Client: The target is very short patch repair endonuclease from Pseudomonadota, an enzyme that nicks DNA at T:G mismatches.

Its sequence is: MGMNRSENMRRIRSKNTAPEMAVRRLAHGLGYRYRLHRKDIPGKPDLVFPGRRKVIFIHGCFWHQHPGCREGRPPKSNAAYWLPKLERNIERDKAALAQLAAARWEVLVIWECETKNHEATRQALLDFLGPPHLAGKGQ

My starting design, a 93-residue minibinder, is: NVKEELEITEFELEIVYFLLRVTRKIFMKIYRIVVDLEELEDDPKVSKKTKKEIKKIIKILQPILKILMPMIFALEDEEDELDEEEEELEKEQ

Folding the sequences together gives this model.
């Protein structure tokens, strides 16, 4: 019983998908400190950097309709069935981005297909987040 | 009491997260197979006999996608409802 309820629920909410884990490992290895899945933030971002006021979404290409991506195309058959349901996710994404911008959060979206390129993902993290915390903090 | 209700809600969230993870994984695997088969169905190097078999496989797989997708969205809606319930219960403590 050493873990509090809020911390346990945050661990349960983590999807632990391979793309999510890849981004988390890169951010951790670079020295960034982050929080997982804060439900009180619009859109429930995958990574939250409260001190930097920045969030990262890791989007499945099909579910969030990555433009120009082969993985984002619905099956040819039954397009009339798929497209309206996927539009729901697109509208929720738009609303979350608008709410985050109004609250002065900076947002990075990393698509699932992009996470396979670790060097590009690493560079995107550095460009978005800025310098990591310095190691000069004492023990 | 509120503590017991919170524990029940959190247990239900745990189940919903697990089901979402499983059903999304299954959906994406079948979806990728269907997309690959549709590309082969359009390939002029593939014989008419083989294209006929590809169509049979797609007919088997497509109904599974049609079943899984509304299940995933229903689970997402349940997740949202449970998150809201959890927030309200936490305020009552």
């Amino acid at each position: 019983m050493g873990m509090n309820r809020s911390e346990n629920m945050r661990r349960i909410r983590s999807k632990n998908t391979a793309p999510e884990m890849a981004v988390r490992r890169l951010a951790h290895g670079l020295g960034y400190r982050y929080r997982l899945h804060r439900k009180d933030i619009p859109g429930k971002p995958d990574l939250v950097f409260p001190g930097r006021r920045k969030v990262i979404f890791i989007h499945g290409c099909f579910w969030h309709q990555h433009p120009g991506c082969r993985e984002g195309r619905p099956p040819k058959s039954n397009a009339a069935y798929w497209l309206p349901k996927l539009e729901r996710n697109i509208e929720r994404d738009k609303a979350a981005l608008a709410q985050l911008a109004a609250a002065r959060w900076e947002v990075l979206v990393i698509w699932e297909c992009e996470t396979k390129n670790h060097e590009a993902t690493r560079q995107a993290l550095l460009d978005f987040l800025g310098p990591p915390h310095l190691a000069g903090k004492g023990q | 009491n509120v503590k017991e209700e919170l524990e029940i809600t959190e247990f239900e969230l745990e189940i919903v997260y697990f089901l979402l993870r499983v059903t999304r994984k299954i959906f994406m695997k079948i979806y990728r197979i269907v997309v690959d088969l549709e590309e082969l169905e359009d390939d002029p190097k593939v014989s008419k006999k083989t294209k006929k078999e590809i169509k049979k496989i797609i007919k088997i797989l497509q109904p599974i996608l049609k079943i899984l997708m509304p299940m995933i969205f229903a689970l997402e809606d349940e997740e949202d409802e449970l998150d809201e319930e959890e927030e309200e219960l936490e305020k009552e403590q």

What is the site like?

Consultant: It spans helices and loops, with the target's aromatic F62, W63, Y81 and W82 lying among many lysines and arginines. The binder lays two helices across it. All structures and binding outcomes here are computer predictions, not measurements.

Client: The first trial edits the binder from E to N at position 10. What happens?

Consultant: The modelled interaction stays about the same. On the first helix, E10 touches target M9 and forms a salt bridge with target R5. Asparagine keeps only the M9 contact, so that bridge seems dispensable. The starting sequence remains the working design.

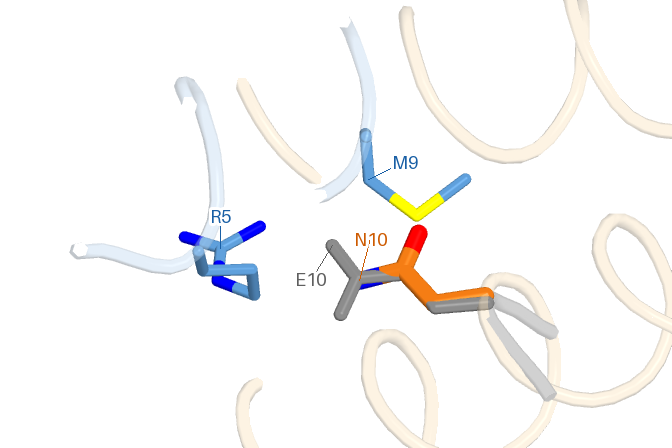
E to N at position 10, with the old side chain gray, the new one orange, and target R5 and M9 blue. Only one of the repeated predictions is pictured each time, with dashes for its possible hydrogen bonds; some don't hold up in repeat predictions, and the text doesn't count them.

Client: What about E to D at position 38?

Consultant: There is no real change, and the edit is left out. The shorter acid, also on the first helix, stops resting against target K76 but still hydrogen-bonds to its backbone, which may be enough.

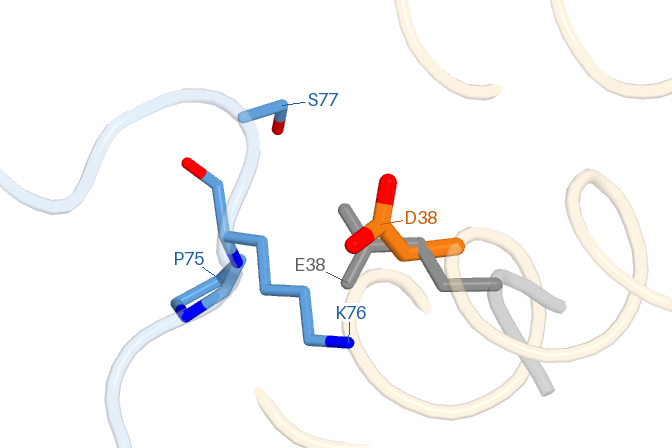
E to D at position 38, beside target P75, K76 and S77.

Client: And K to I at position 66?

Consultant: The modelled interaction gets stronger, and I66 enters the working design. This second-helix position keeps its backbone hydrogen bond to target Y81, while isoleucine adds packing against target Y81 and W82. A branched hydrophobic side chain probably suits those rings better than a flexible, charged one.

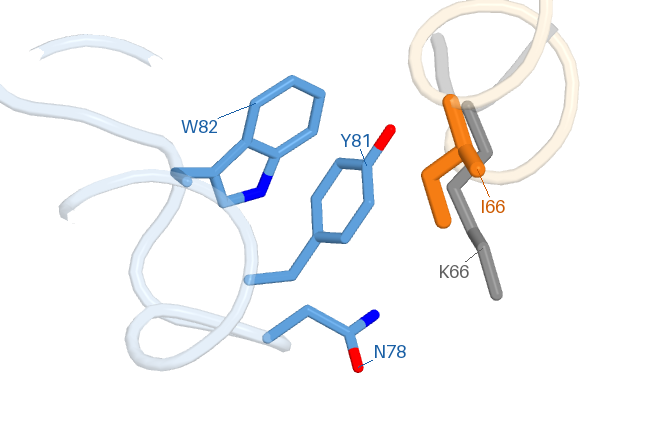
K to I at position 66, near target N78, Y81 and W82.

Client: How does Y to E at position 17 fare?

Consultant: It weakens the modelled interaction, so tyrosine stays. From the first helix, Y17 lies against target I12 and R13 and hydrogen-bonds to R13. Glutamate makes a salt bridge to R13 but loses I12, and nearby binder L13, E14 and R21 lose contacts too. The charge pair apparently cannot replace the ring's packing.

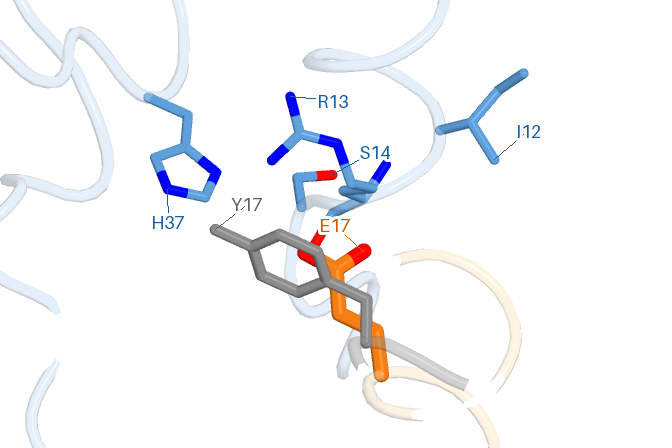
Y to E at position 17, with target I12, R13, S14 and H37.

Client: The next trial combines V to F at position 34, E to Y at position 38 and M to Y at position 69.

Consultant: Together they leave the modelled interaction much as it was, and none is kept. Binder F34 touches target P75, as valine does. Binder Y38 trades hydrogen bonds with target K76 and S77 for one with N78. On the second helix, Y69 gains target W63 and Y81 but leaves L86. Gains and losses may cancel, though the separate effects are unknown.

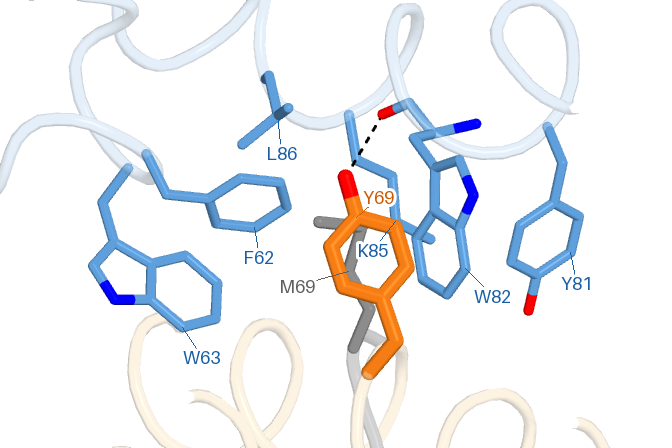
M to Y at position 69, among target F62, W63, Y81, W82, K85 and L86.

Client: What does F to Y at position 27 do?

Consultant: The modelled interaction gets much weaker, so phenylalanine stays. F27, on the first helix, nestles against target F62, W63 and W82. Tyrosine loses W82, and binder V34 and E38 come away from target P75. The likely reason is that a polar hydroxyl fits poorly in this aromatic cluster.

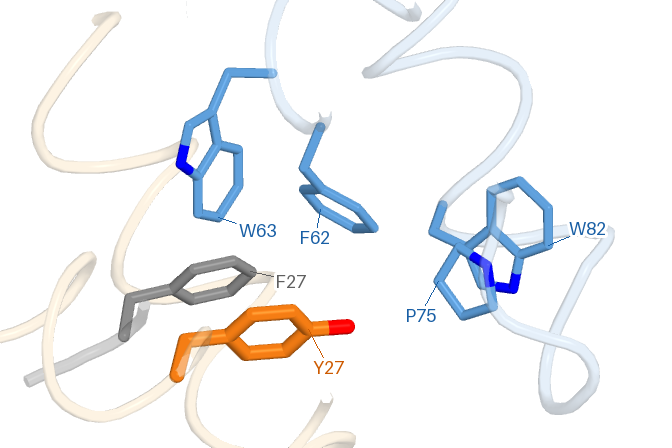
F to Y at position 27, with target F62, W63, P75 and W82.

Client: Then D to W at position 42, I to R at position 72 and E to Q at position 90?

Consultant: That set makes the modelled interaction far weaker and is dropped. Binder W42 touches target K76 without the former salt bridge, and binder Q90 gives up the bridge to target K39, hardly reaching it. Binder R72 still meets target W63, but brings a charge to a hydrophobic contact. Each edit makes the binder less negative against a basic site, a plausible cause, though none can be singled out.

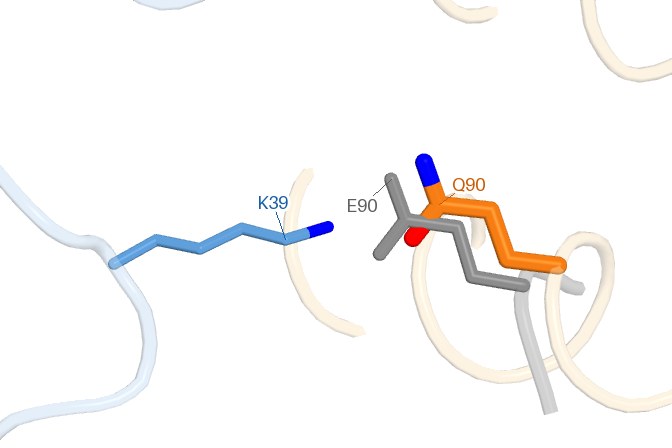
E to Q at position 90, near target K39.

Client: What comes of Q to E at position 62?

Consultant: A stronger modelled interaction, so E62 joins the working design. Glutamine, on the second helix, hydrogen-bonds to the side chain and backbone of target S77. Glutamate keeps the side-chain bond, packs against S77 and adds a hydrogen bond to target W82. Binder V35 and E39 also settle against target R70, so the gain may reflect a wider adjustment.

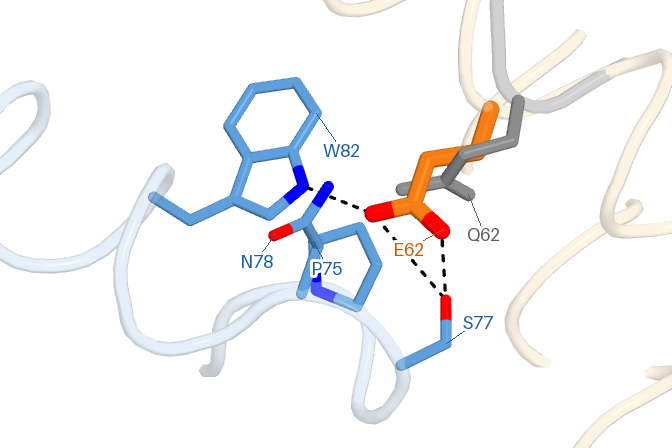
Q to E at position 62, beside target P75, S77, N78 and W82.

Client: And M to F at position 28?

Consultant: The modelled interaction weakens sharply, and methionine is retained. M28 reaches from the first helix to target F62 and W63, whereas phenylalanine finds no lasting contact. A flexible chain probably fits where a rigid ring cannot.

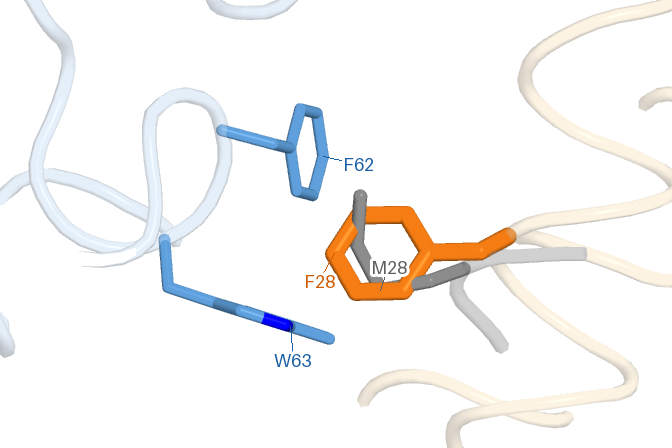
M to F at position 28, with target F62 and W63.

Client: How about E to D at position 14?

Consultant: The modelled interaction holds level, and the edit is not adopted. This first-helix residue switches from target I12 to M9, while binder L13 and Y17 lose contacts. That end of the interface seems to tolerate some rearrangement.

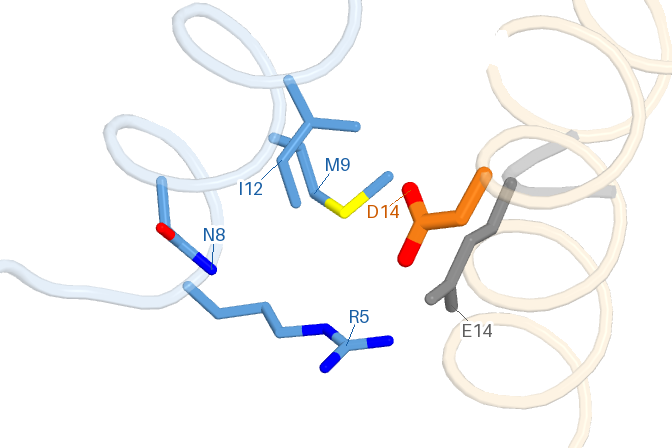
E to D at position 14, near target R5, N8, M9 and I12.

Client: What happens with Y to L at position 31?

Consultant: Little changes in the modelled interaction, so tyrosine stays. Leucine gives up hydrogen bonds from the first helix to the backbone of target E71 and R73, but still touches target F62 and P75. Packing may be what counts here, or a new bond from binder R32 to the E71 backbone may compensate.

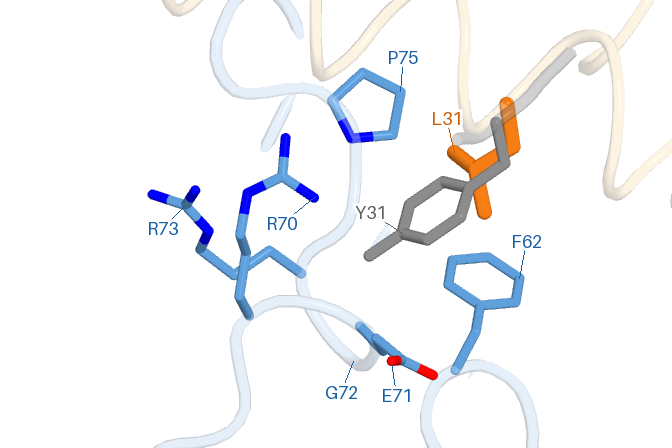
Y to L at position 31, with target F62, R70, E71, G72, R73 and P75.

Client: Next come M to Y at position 28, E to W at position 39 and F to D at position 73.

Consultant: The modelled interaction becomes much weaker, and all are discarded. The binder cannot be placed reliably, so its new contacts are unknown. In the working design, M28 meets target F62 and W63, E39 pairs with target R70, and F73 lies along target K85, R88 and N89. Another ring at position 28 is a reasonable suspect, but this trial does not isolate it.

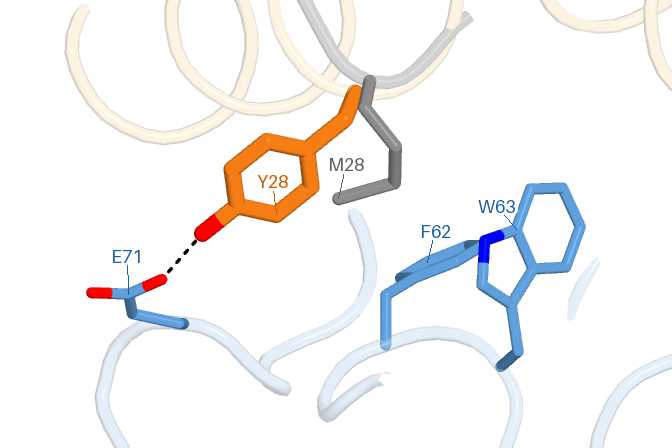
M to Y at position 28, with target F62, W63 and E71.

Client: What about V to I at position 35, F to Y at position 73 and E to M at position 87?

Consultant: These strengthen the modelled interaction, and all pass into the working design. On the first helix, the larger I35 extends from target R70 to E71 and R73. On the second, Y73 keeps the ring's packing and adds hydrogen bonds to target N89 and the K85 backbone. Binder M87 rests on target K39 and D40, which glutamate only grazes. Any of these could contribute.

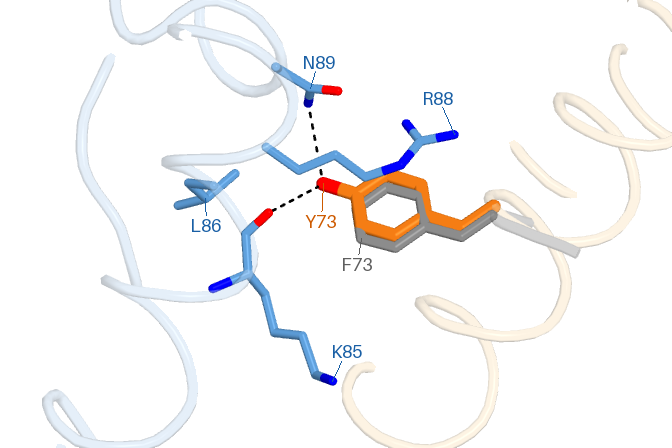
F to Y at position 73, beside target K85, L86, R88 and N89.

Client: And E to D at position 38, L to I at position 65 and E to D at position 90?

Consultant: The modelled interaction gets weaker, so none is carried forward. Binder D38 loses the salt bridge to target R73 and the contact with P75. Binder I65 still touches target W82, and binder D90 pairs with target R5 in place of K39. Shorter reach may hurt, although aspartate at position 38 alone makes little difference in the starting design.

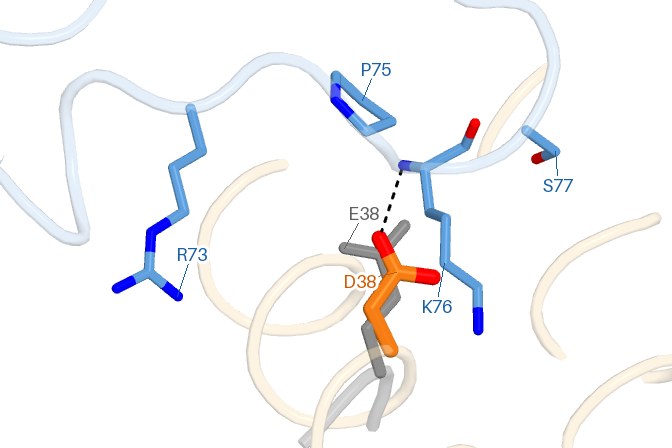
E to D at position 38, with target R73, P75, K76 and S77.

Client: How does E to N at position 62 turn out?

Consultant: The modelled interaction is essentially unchanged, and E62 stays. Glutamate here hydrogen-bonds to target S77, N78 and W82, while asparagine only brushes that loop. The contacts do not explain this result, and it cautions against crediting glutamate's earlier gain to those bonds or its charge.

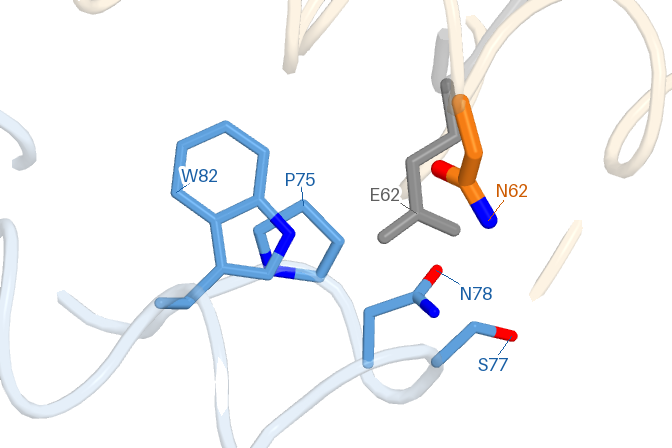
E to N at position 62, near target P75, S77, N78 and W82.

Client: What of R to H at position 32, E to W at position 39 and M to E at position 87?

Consultant: The result is a weaker modelled interaction, and the set is left out. Binder H32 replaces a salt bridge to target E71 with a hydrogen bond, and binder W39 replaces one to target R70 with packing. Binder E87 scarcely reaches target K39 and D40. Lost charge pairs and lost packing may both matter.

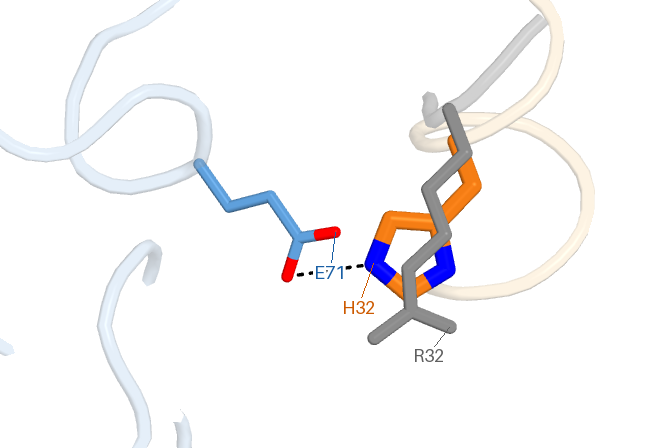
R to H at position 32, beside target E71.

Client: And L to M at position 65?

Consultant: The modelled interaction is about as strong as before, so leucine remains. Both side chains reach target W82 from the second helix, and methionine's added contact with target P75 brings no evident benefit.

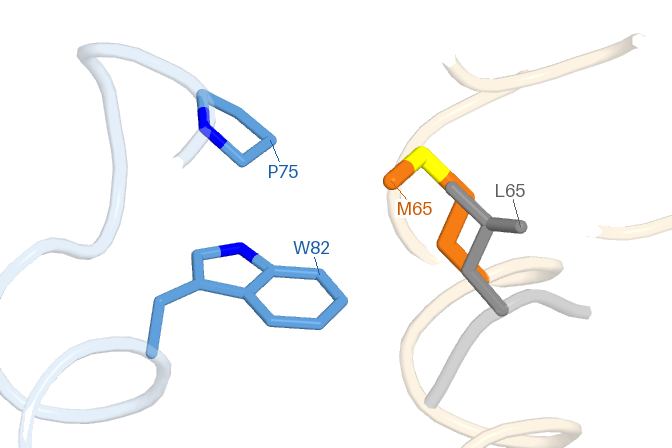
L to M at position 65, with target P75 and W82.

Client: Which design comes out best overall?

Consultant: The working design carrying I35, E62, I66, Y73 and M87. Its modelled interaction is much stronger than the starting design's, and its interface is predicted with confidence.

Its sequence is: NVKEELEITEFELEIVYFLLRVTRKIFMKIYRIVIDLEELEDDPKVSKKTKKEIKKIIKILEPILIILMPMIYALEDEEDELDEEEMELEKEQ

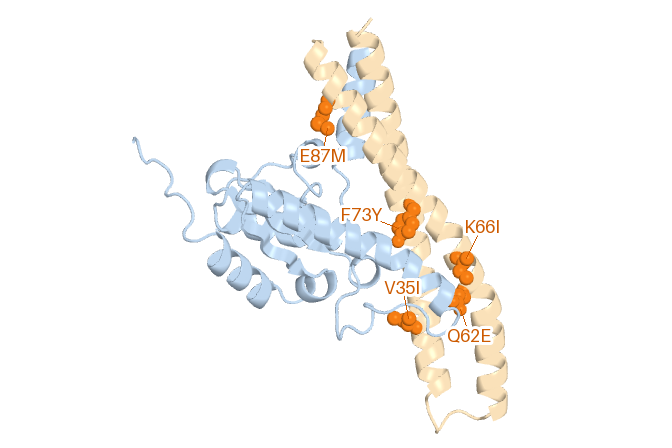
The whole final complex, with the target pale blue, the binder pale orange and side chains that differ from the start as orange spheres.

Client: So what does this target want from a binder?

Consultant: The predictions favor a closely fitted hydrophobic centre, with binder F27, M28, L65, I66, M69 and I72 covering target F62, W63, Y81 and W82. Phenylalanine is preferred at position 27, flexible methionine at 28 and isoleucine over lysine at 66, while 65 accepts leucine or methionine. Farther out, binder I35, Y73 and M87 are favored as a group.

Around that centre, they favor complementary charges: binder D36 and E39 face target R70, binder E38 and D42 face target R73 and K76, and acids from binder E76 to E90 meet target K39, K44, R88 and R92. Binder R32 pairs with target E71. Position 31 accepts tyrosine or leucine, and at 62 glutamate does better than glutamine, with asparagine about level with glutamate.

They argue against a hydroxyl on the ring at position 27, an aromatic side chain at 28, glutamate in place of tyrosine at 17, and combined edits that strip salt bridges from the rim.